Client: The target is an NTF2-related export protein from the mussel Mytilus, a relative of the proteins that help carry messenger RNA out of the nucleus. The chain may be one domain of the full protein.

Target sequence: MTSSLSNTELSTKVDQAAEAGEQFSKLYYETTDKKRHLLQKLYLDSATVVWNGNAVKGLEEIIKFYDTIPTSEHNLDSLDCQPLTDQISGGQMTICVKTLGTVKYDKAKPKIFHQNFILTSVNNVWKIVSDSFRFQE

The starting binder is a nanobody of 116 residues, and both chains are numbered straight through from the first residue shown.

Starting nanobody: EVQLVESGGGLVQAGGSLRLSCAASGSISDFDGVGWYRQAPGKQRVVVASIDFIGSTNYSNSVKGRFTISRDNAKNTVYLQMNSLKPEDTAVYYCWLRGFYGEEYWGQGTQVTVSS

In silico complex, binder last:
């Protein structure tokens, strides 16, 4: 399946993944900063989060965890997005989105962060499967 | 709030073709999914075709090979090209959008009638 795509078809799929990743990232940080009560809608029930090394599993626990995080203001500096192979998704399209930026909590100084999402489609609905967040020293 | 306006329905003989259009009042690229559903008389509304936000298409088995869904993000329009129409394709066709938070938006529907 990999060797039959034309250069145009491959370029189109990469562009689609990049656009999707950009749209998702805008939505995610807007949700986190301004509509946090809707954040649960973006995660699979079985999703996992690792936040600065602290693992949280399952939607209920993820939402409880985010309720402990102060009101945030994220500014995204860069983004990389690429599709993942079918091995992870079991045949469903999966994309990886990596972000880098700064986040400010209340009146604290901004911190540099990076975050990695794995998104997959379940019944044609895209959700976060895995979310890894870390402050950069 | 997004508004959806369908057009292109009508009466057509079996074997004929129709092209449905759906104009959205907002950017369709901001949505998790776009597509078409149909409701035949006395039946439940069922999916016909959809496009997810990464561009993957999905079709019901009854229309595969005959119908083609497409979108034009610059015009905020979704299309359904319907070829080789059969009397069983007779239904009200609804344009549909799904937001990332699970919200759904529906058009008013356009009637497609296929005579034998």
């Amino acid at each position: 399946m990999t060797s039959s795509l034309s250069n145009t078809e491959l370029s189109t799929k990469v562009d689609q993944a990049a656009e999707a990743g950009e749209q998702f990232s805008k939505l995610y940080y807007e949700t986190t900063d301004k509509k946090r009560h809707l954040l649960q809608k973006l995660y699979l029930d079985s999703a996992t989060v690792v936040w600065n090394g602290n693992a949280v599993k399952g939607l209920e626990e993820i939402i409880k965890f985010y309720d402990t995080i102060p009101t945030s203001e994220h500014n995204l500096d860069s983004l990389d997005c690429q599709p993942l192979t079918d091995q992870i998704s079991g045949g469903q399209m999966t994309i990886c989105v990596k972000t880098l930026g700064t986040v400010k909590y209340d009146k604290a100084k901004p911190k540099i962060f990076h975050q990695n999402f794995i998104l997959t489609s379940v019944n044609n609905v895209w959700k976060i499967v895995s979310d890894s967040f870390r402050f950069q020293e | 709030e997004v508004q959806l306006v369908e057009s292109g329905g009508g009466l057509v003989q079996a074997g004929g073709s129709l092209r449905l259009s759906c104009a959205a009042s907002g950017s369709i690229s901001d949505f998790d999914g776009v597509g078409w559903y149909r409701q035949a008389p006395g039946k439940q509304r069922v999916v016909v075709a959809s496009i997810d936000f990464i561009g993957s298409t999905n079709y019901s088995n009854s229309v595969k090979g005959r119908f083609t869904i497409s979108r034009d993000n610059a015009k905020n329009t979704v299309y359904l090209q319907m070829n080789s129409l059969k009397p069983e394709d007779t239904a009200v066709y609804y344009c549909w959008l799904r937001g990332f938070y699970g919200e759904e938006y529906w058009g008013q529907g356009t009637q497609v009638t296929v005579s034998s």

Which part of the target does it meet?

Consultant: In the model it sits where helices meet a sheet. The target's helices supply Ala20, Leu27, Thr31, Leu38, Lys41 and Leu42; its strands supply Met93, Val125 and Trp126, with Asn124 in a loop beside them. The site is mostly greasy, with a few polar groups. On the binder, Asp32 in CDR1 touches Val125. In CDR2, Asp52 hydrogen-bonds to Trp126, while Phe53 and Ile54 lie against it. In CDR3, Tyr101 fills the area around Leu27 to Leu42, with Phe100 and Arg98 nearby. Every verdict I give is a forecast read from a modelled interface, and the structures are computed too; nothing here has been measured.

Client: Take D52Y and I54L in CDR2 together with F100T in CDR3. What is the expected binding outcome relative to the parent?

Consultant: Likely strongly impaired, so the parent stays. The model can't settle on a way to dock this variant. In the parent, Asp52 hydrogen-bonds to the target's Trp126, Ile54 touches Met93 and Trp126, and Phe100 covers Leu27. Thr100 is smaller and more polar than Phe, which probably suits Leu27 less, but the three changes can't be separated here.

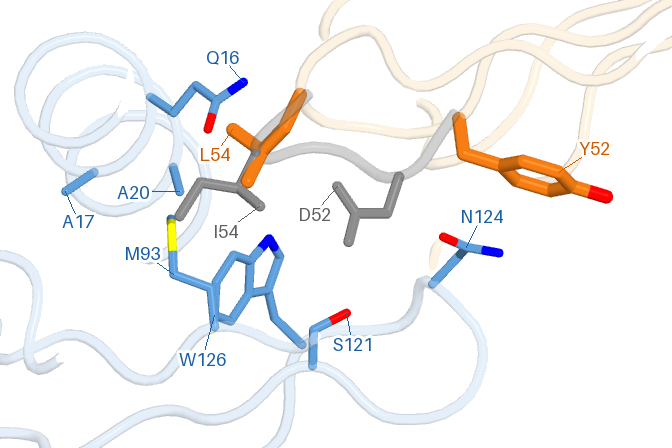
D52Y and I54L near the target's Met93, Asn124 and Trp126, with the old side chains gray, the new ones orange and the target's residues blue. Throughout, dashed lines are the polar contacts of just the one model drawn; the text follows the consensus of the predictions, so the two can differ.

Client: Would F100Q with Y101E, both in CDR3, count as affinity-maturing?

Consultant: No, it is predicted to erode affinity badly, and the parent stands. Tyr101 lies against the target's Leu27, Thr31, Leu38, Lys41 and Leu42 and hydrogen-bonds to Thr31; Phe100 adds contact with Leu27. No reliable docked arrangement emerges for the variant. A charged Glu is probably a poor tenant among those leucines, though Gln100 may share the blame.

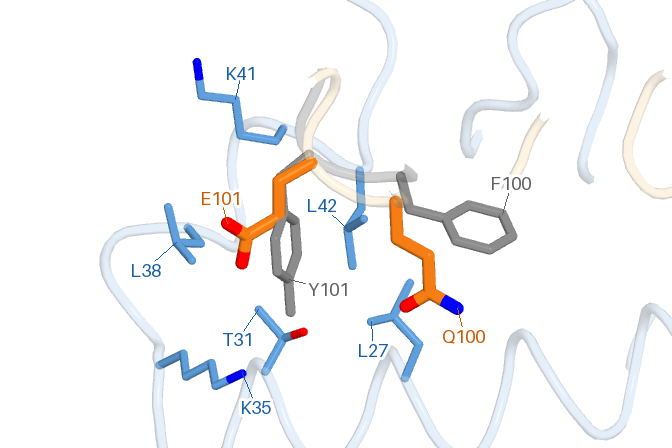
Y101E and F100Q, laid onto the parent's pose, beside the target's Leu27, Thr31, Leu38, Lys41 and Leu42.

Client: Does the pair F100L and Y101D disrupt the binder's association with the target?

Consultant: Yes, association is expected to be severely disrupted, so this variant is dropped. Leu100 stays greasy, but Asp101 replaces a large aromatic ring with a short, charged group. The likely reason is that Asp can't fill the space Tyr101 occupies around Leu27, Leu38 and Leu42. The model gives no dependable pose, so no new contacts can be read.

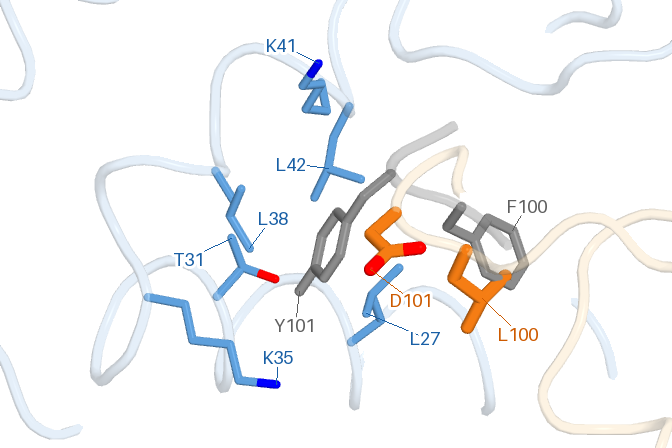
Y101D and F100L, laid onto the parent's pose, beside the target's Leu27, Thr31, Leu38, Lys41 and Leu42.

Client: Hypothetically, would D32G in CDR1, D52L in CDR2 and Y101F in CDR3 make this binder worse at binding or better?

Consultant: Much worse, by prediction; the parent is kept. Gly32 has no side chain to touch Val125, Leu52 can't make Asp52's hydrogen bond to Trp126, and Phe101 keeps the ring but lacks the hydroxyl that pairs with Thr31. Lost polar pairing is a plausible cause, but the model finds no trustworthy pose and the changes come as a set.

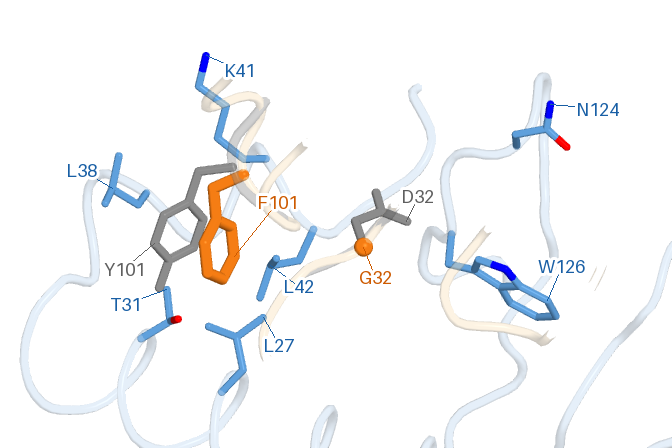
Y101F and D32G, laid onto the parent's pose, with the target's Leu27, Thr31, Leu38, Asn124 and Trp126.

Client: With D32Q in CDR1 and S56I in CDR2, is binding tightened or loosened?

Consultant: Tightened, by the look of the prediction, and this variant becomes the new parent. Gln32 touches Val125 and Trp126, and its side chain hydrogen-bonds to Trp126's backbone. Position 56 had no steady contact as Ser; Ile56 now rests on Gln16, and its backbone hydrogen-bonds to Asn124. Nearby, Ser50 gains a hydrogen bond to Asn124 and Phe53 reaches Gln23, while Arg98 loses its bond to Asn124's backbone. Gln's longer, neutral side chain may suit this edge better than Asp's, but the gain belongs to the pair.

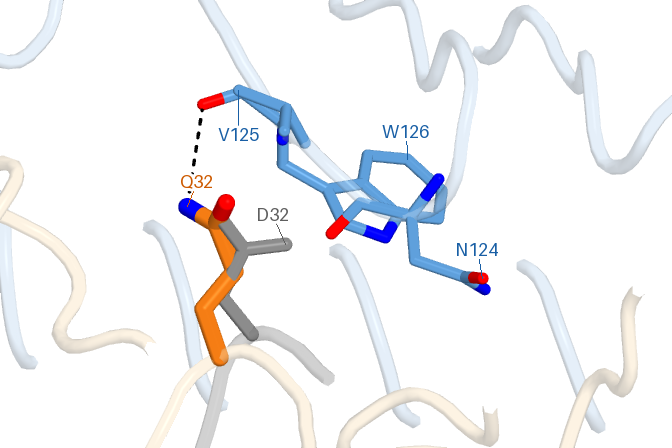
D32Q beside the target's Asn124, Val125 and Trp126.

Client: Does N58L, at the end of CDR2, reduce how well the binder holds onto the target?

Consultant: No, the hold is predicted to become firmer, and Leu58 is carried forward. Asn58 only brushed the loops at Gly90, Gly91, Asn123 and Asn124. Leu58 settles against Asn123. As a greasy residue, Leu also needs no hydrogen-bond partner when it is covered, which may be why it does better. This is a single change, so the credit is its own.

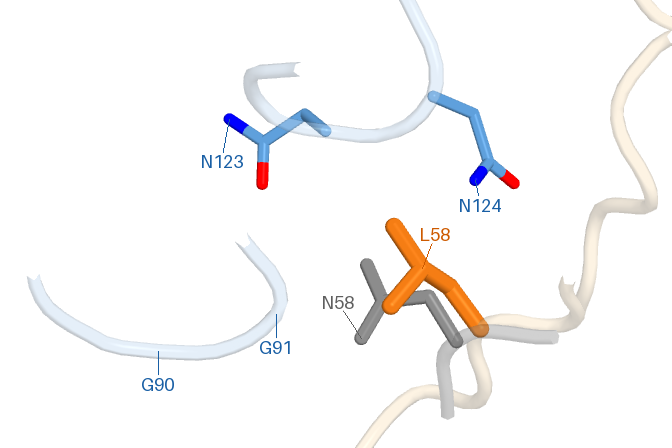
N58L beside the target's Gly90, Gly91, Asn123 and Asn124.

Client: What is the expected outcome, relative to this parent, of S50I and F53M in CDR2 plus Y101V in CDR3?

Consultant: Likely strongly impaired, and the parent holds its place. Ser50 hydrogen-bonds to Asn124, Phe53 covers Ala20, Gln23 and Trp126, and Tyr101 has its wide contact plus the bond to Thr31. Ile50 and Val101 can't make those side-chain hydrogen bonds, and Val is much smaller than Tyr. That probably matters, but the docking is too uncertain to divide the loss among the three.

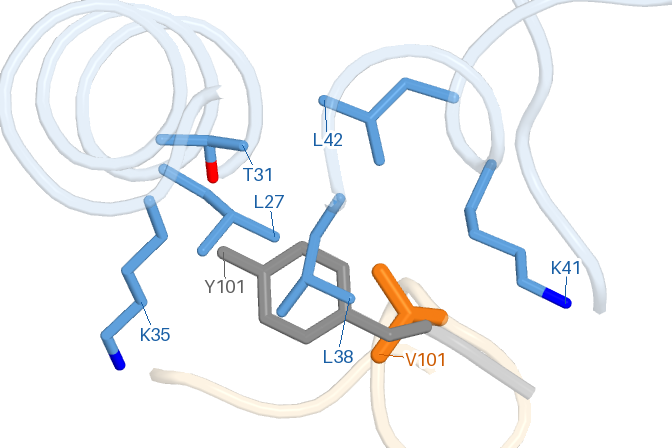
Y101V beside the target's Leu27, Thr31, Lys35, Leu38, Lys41 and Leu42.

Client: Would F53M and L58G in CDR2, with F100S in CDR3, be an affinity-maturing combination?

Consultant: No, affinity is predicted to fall sharply, so the parent remains. Met53 still touches Ala20, Gln23 and Trp126. Gly58 loses Asn123, and Ser100 keeps Leu27 but gives up Phe24. Asp52 also loses its hydrogen bond to Trp126. Shrinking two greasy side chains probably strips away useful surface, though this set alone can't clear Met53.

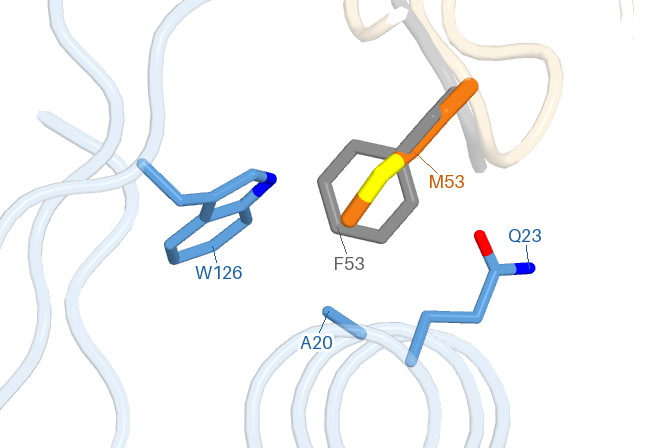
F53M, from the three-change variant, beside the target's Ala20, Gln23 and Trp126.

Client: And F53M by itself: does it disrupt association with the target?

Consultant: Yes, severe disruption is predicted, and Phe53 stays. The contacts don't explain it: Met53 touches the same three residues, Ala20, Gln23 and Trp126, as Phe53 does. One possibility is that a flat aromatic ring suits Trp126 better than Met's flexible chain, but that is only an inference.

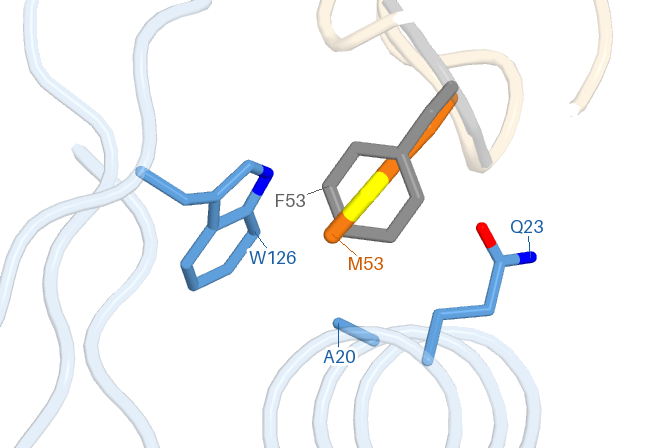
F53M as a single change, beside the target's Ala20, Gln23 and Trp126.

Client: Hypothetically, would G33A in CDR1, I54V in CDR2 and R98Q in CDR3 make the binder worse or better?

Consultant: Better, by prediction, and all three changes enter the new parent. Ala33 just grazes Asn124. Val54 keeps Gln16, Glu19 and Ala20, loses Trp126, and gains a backbone hydrogen bond to Gln16. Gln98 touches Val125 more lightly than Arg98 did, while Gln32 now reaches Asn124. Removing a positive charge near the target's Lys127 may help, but nothing here isolates that from the other two changes.

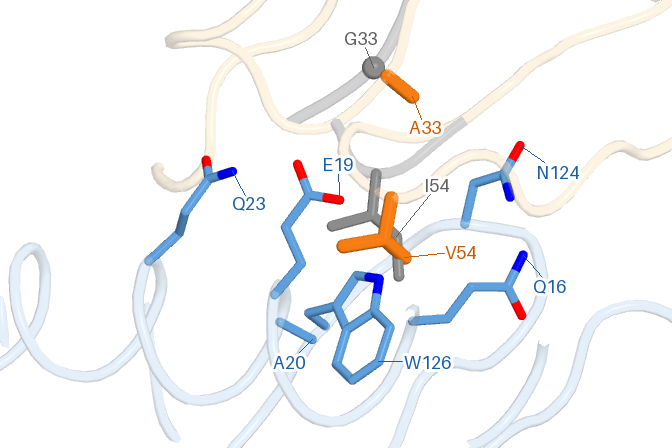
I54V and G33A near the target's Gln16, Glu19, Ala20, Asn124 and Trp126.

Client: With Q32L in CDR1 and Y101E in CDR3, is binding tightened or loosened?

Consultant: Loosened considerably, according to the prediction, so the parent stays. The binder takes up a different pose. Leu32 keeps Val125 but loses Asn124 and the hydrogen bond to Trp126's backbone. Glu101 leaves the Leu27 to Leu42 area and forms a salt bridge with Lys127, plus a backbone hydrogen bond to Asn123. That new charge pairing probably doesn't repay the greasy contact given up.

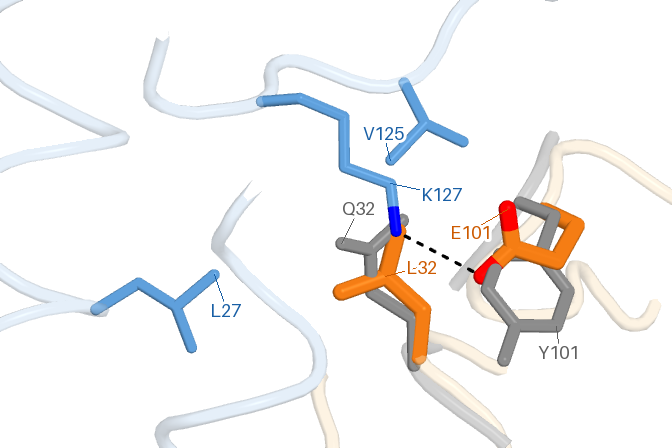
Y101E and Q32L near the target's Leu27, Val125 and Lys127, with the old binder laid onto the new pose.

Client: Does V54I with L58F, both in CDR2, reduce the binder's hold?

Consultant: Yes, the hold is predicted to be much reduced, and the parent is unchanged. Ile54 still touches Gln16, Glu19 and Ala20, but the backbone hydrogen bond to Gln16 is gone. Phe58 only skims Asn123 and Asn124, where Leu58 sat firmly on Asn123. Gln32 loses Asn124 and Phe100 loses Phe24. The added bulk may fit poorly, but the pair leaves open which residue is responsible.

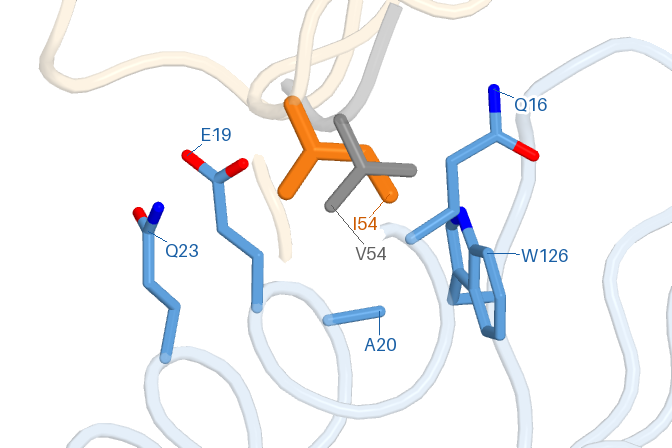
V54I beside the target's Gln16, Glu19, Ala20, Gln23 and Trp126.

Client: What is the expected outcome of Y101H, a single change in CDR3, relative to the parent?

Consultant: Likely impaired, so Tyr101 is retained. His101 keeps the hydrogen bond to Thr31 and still touches Leu38, Lys41 and Leu42, but it loses contact with Leu27 and Lys35. His is smaller and more polar than Tyr, so it probably covers this greasy patch less well.

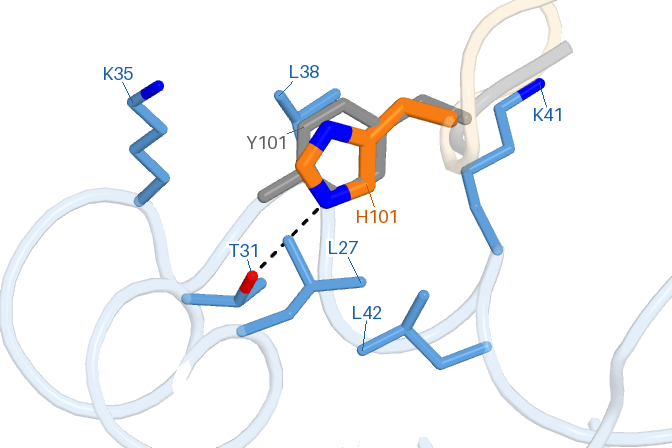
Y101H beside the target's Leu27, Thr31, Lys35, Leu38, Lys41 and Leu42.

Client: Would D52Y alone, in CDR2, be an affinity-maturing change?

Consultant: No, it is predicted to erode affinity heavily, and Asp52 stays. Asp52 touches Asn124 and hydrogen-bonds to Trp126. With Tyr52 the model no longer offers a pose worth reading. Tyr is far bulkier and lacks Asp's charge, so it probably can't take over that compact polar role.

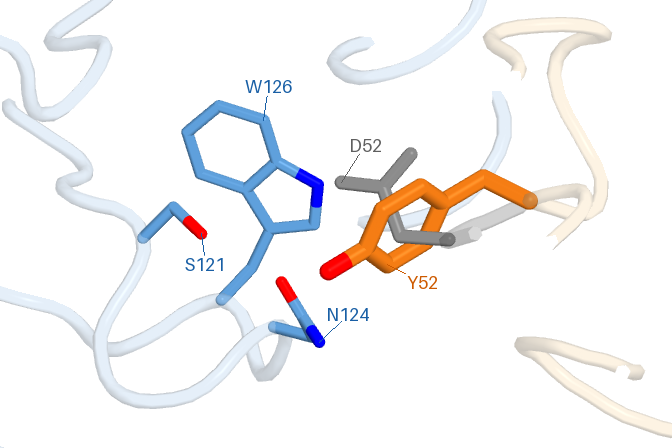
D52Y beside the target's Ser121, Asn124 and Trp126.

Client: Does the set I51P and I56L in CDR2, with F100Y in CDR3, disrupt association?

Consultant: Yes, strong disruption is predicted; the parent carries on. The pose shifts. Position 51 grazes Asn124 before and after. Leu56 loses Met93 and the backbone hydrogen bond to Asn124, leaving a faint touch on Gln16. Tyr100 keeps Leu27 but loses Phe24. Gln32 trades its bond to Trp126's backbone for one to Asn124's. Proline's rigidity may disturb the loop, but the three changes can't be told apart.

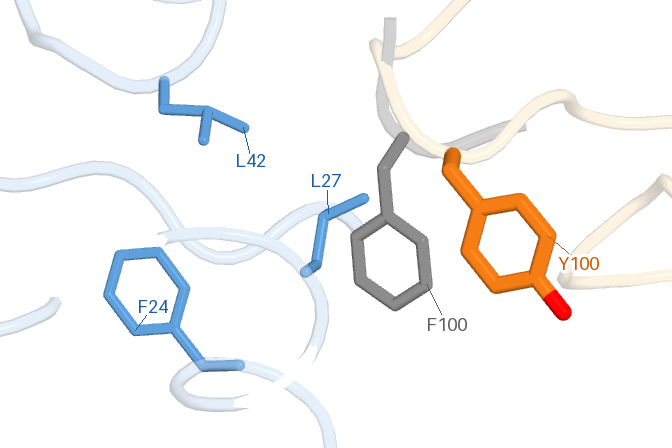
F100Y beside the target's Phe24, Leu27 and Leu42.

Client: Hypothetically, do F31Y in CDR1, L58N in CDR2 and Q98R in CDR3 make the binder worse or better?

Consultant: Worse, by prediction, so none is adopted. Position 31 has no steady contact either way. Asn58 hydrogen-bonds to Asn123 in place of Leu58's greasy contact. Arg98 touches Val125 but puts its positive charge close to Lys127, and that repulsion is a likely cost. Phe100 also loses Phe24. The shares remain unresolved.

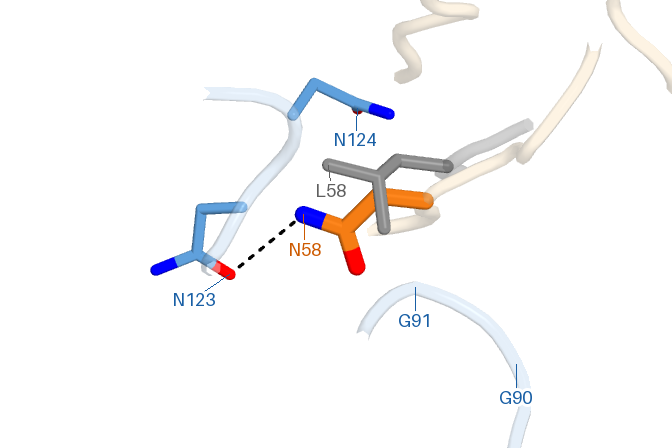
L58N beside the target's Gly90, Gly91, Asn123 and Asn124.

Client: With F53G and I56E in CDR2, is binding tightened or loosened?

Consultant: Loosened greatly, as predicted, and the parent stands. Phe53 covers Ala20, Gln23 and Trp126, and Ile56 touches Met93. Gly53 has no side chain to offer, and Glu56 brings charge to a greasy contact, so lost nonpolar cover is the probable cause. No pose is firm enough to show more.

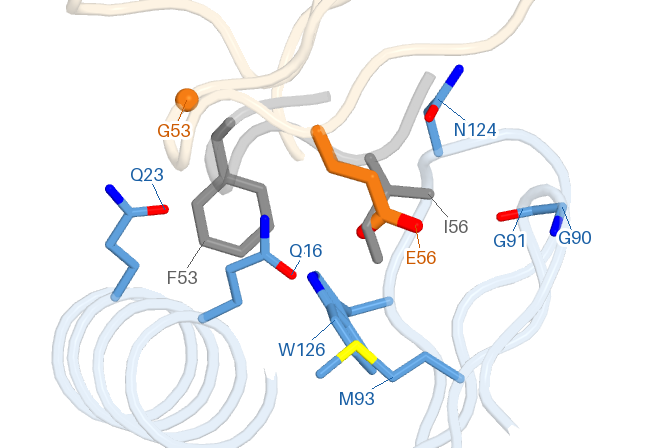
I56E and F53G near the target's Gln16, Gln23, Met93, Asn124 and Trp126.

Client: Does L58F alone, in CDR2, reduce how well the binder holds on?

Consultant: Yes, the hold is predicted to weaken, and Leu58 stays. Phe58 merely skims Gly90, Asn123 and Asn124, and Phe100 loses Phe24, although Asp52 gains a hydrogen bond to Asn124. Phe is probably too bulky to settle here as Leu does.

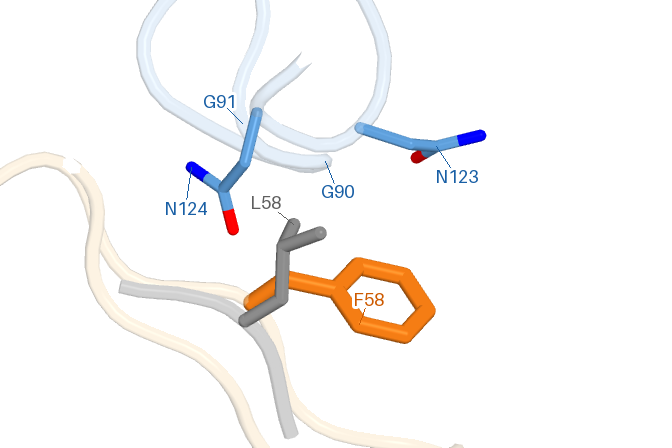
L58F beside the target's Gly90, Gly91, Asn123 and Asn124.

Client: Which design stands at the end?

Consultant: The parent carrying D32Q, G33A, I54V, S56I, N58L and R98Q. It is predicted to bind far better than the start, through a confidently modelled interface.

Final nanobody: EVQLVESGGGLVQAGGSLRLSCAASGSISDFQAVGWYRQAPGKQRVVVASIDFVGITLYSNSVKGRFTISRDNAKNTVYLQMNSLKPEDTAVYYCWLQGFYGEEYWGQGTQVTVSS

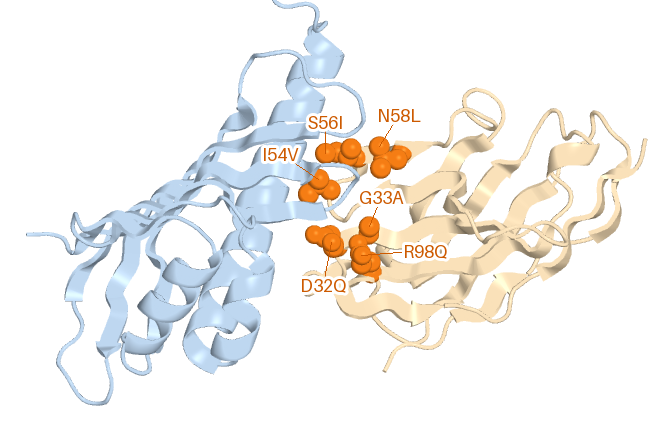
The whole final complex, target pale blue and binder pale orange, with the side chains that differ from the start as orange spheres.

Client: What, then, does this target want from a binder?

Consultant: The predictions favor a large aromatic residue with a hydroxyl at 101, set among Leu27, Leu38 and Leu42 and bonded to Thr31. His alone does worse there, and Phe, Val, Asp and Glu all lose in combinations. They favor Phe at 53 against Trp126, since Met alone fails badly, and a compact acid at 52, where Tyr alone fails badly.

At 58 they favor a mid-sized greasy residue: Leu beats Asn, and Phe alone is worse. The remaining lessons are less certain, because those changes were only tried in company. Gln at 32, Ile at 56, Val at 54 and a neutral Gln at 98 all arrived in winning sets. Phe at 100 and Ser at 50 were never bettered.

What to avoid, on these forecasts, is charge or a small side chain among the leucines, bulk at 52 or 58, and probably extra positive charge near Lys127. A new contact is no guarantee either: Glu101 gained a salt bridge in a variant that was still predicted to bind far worse.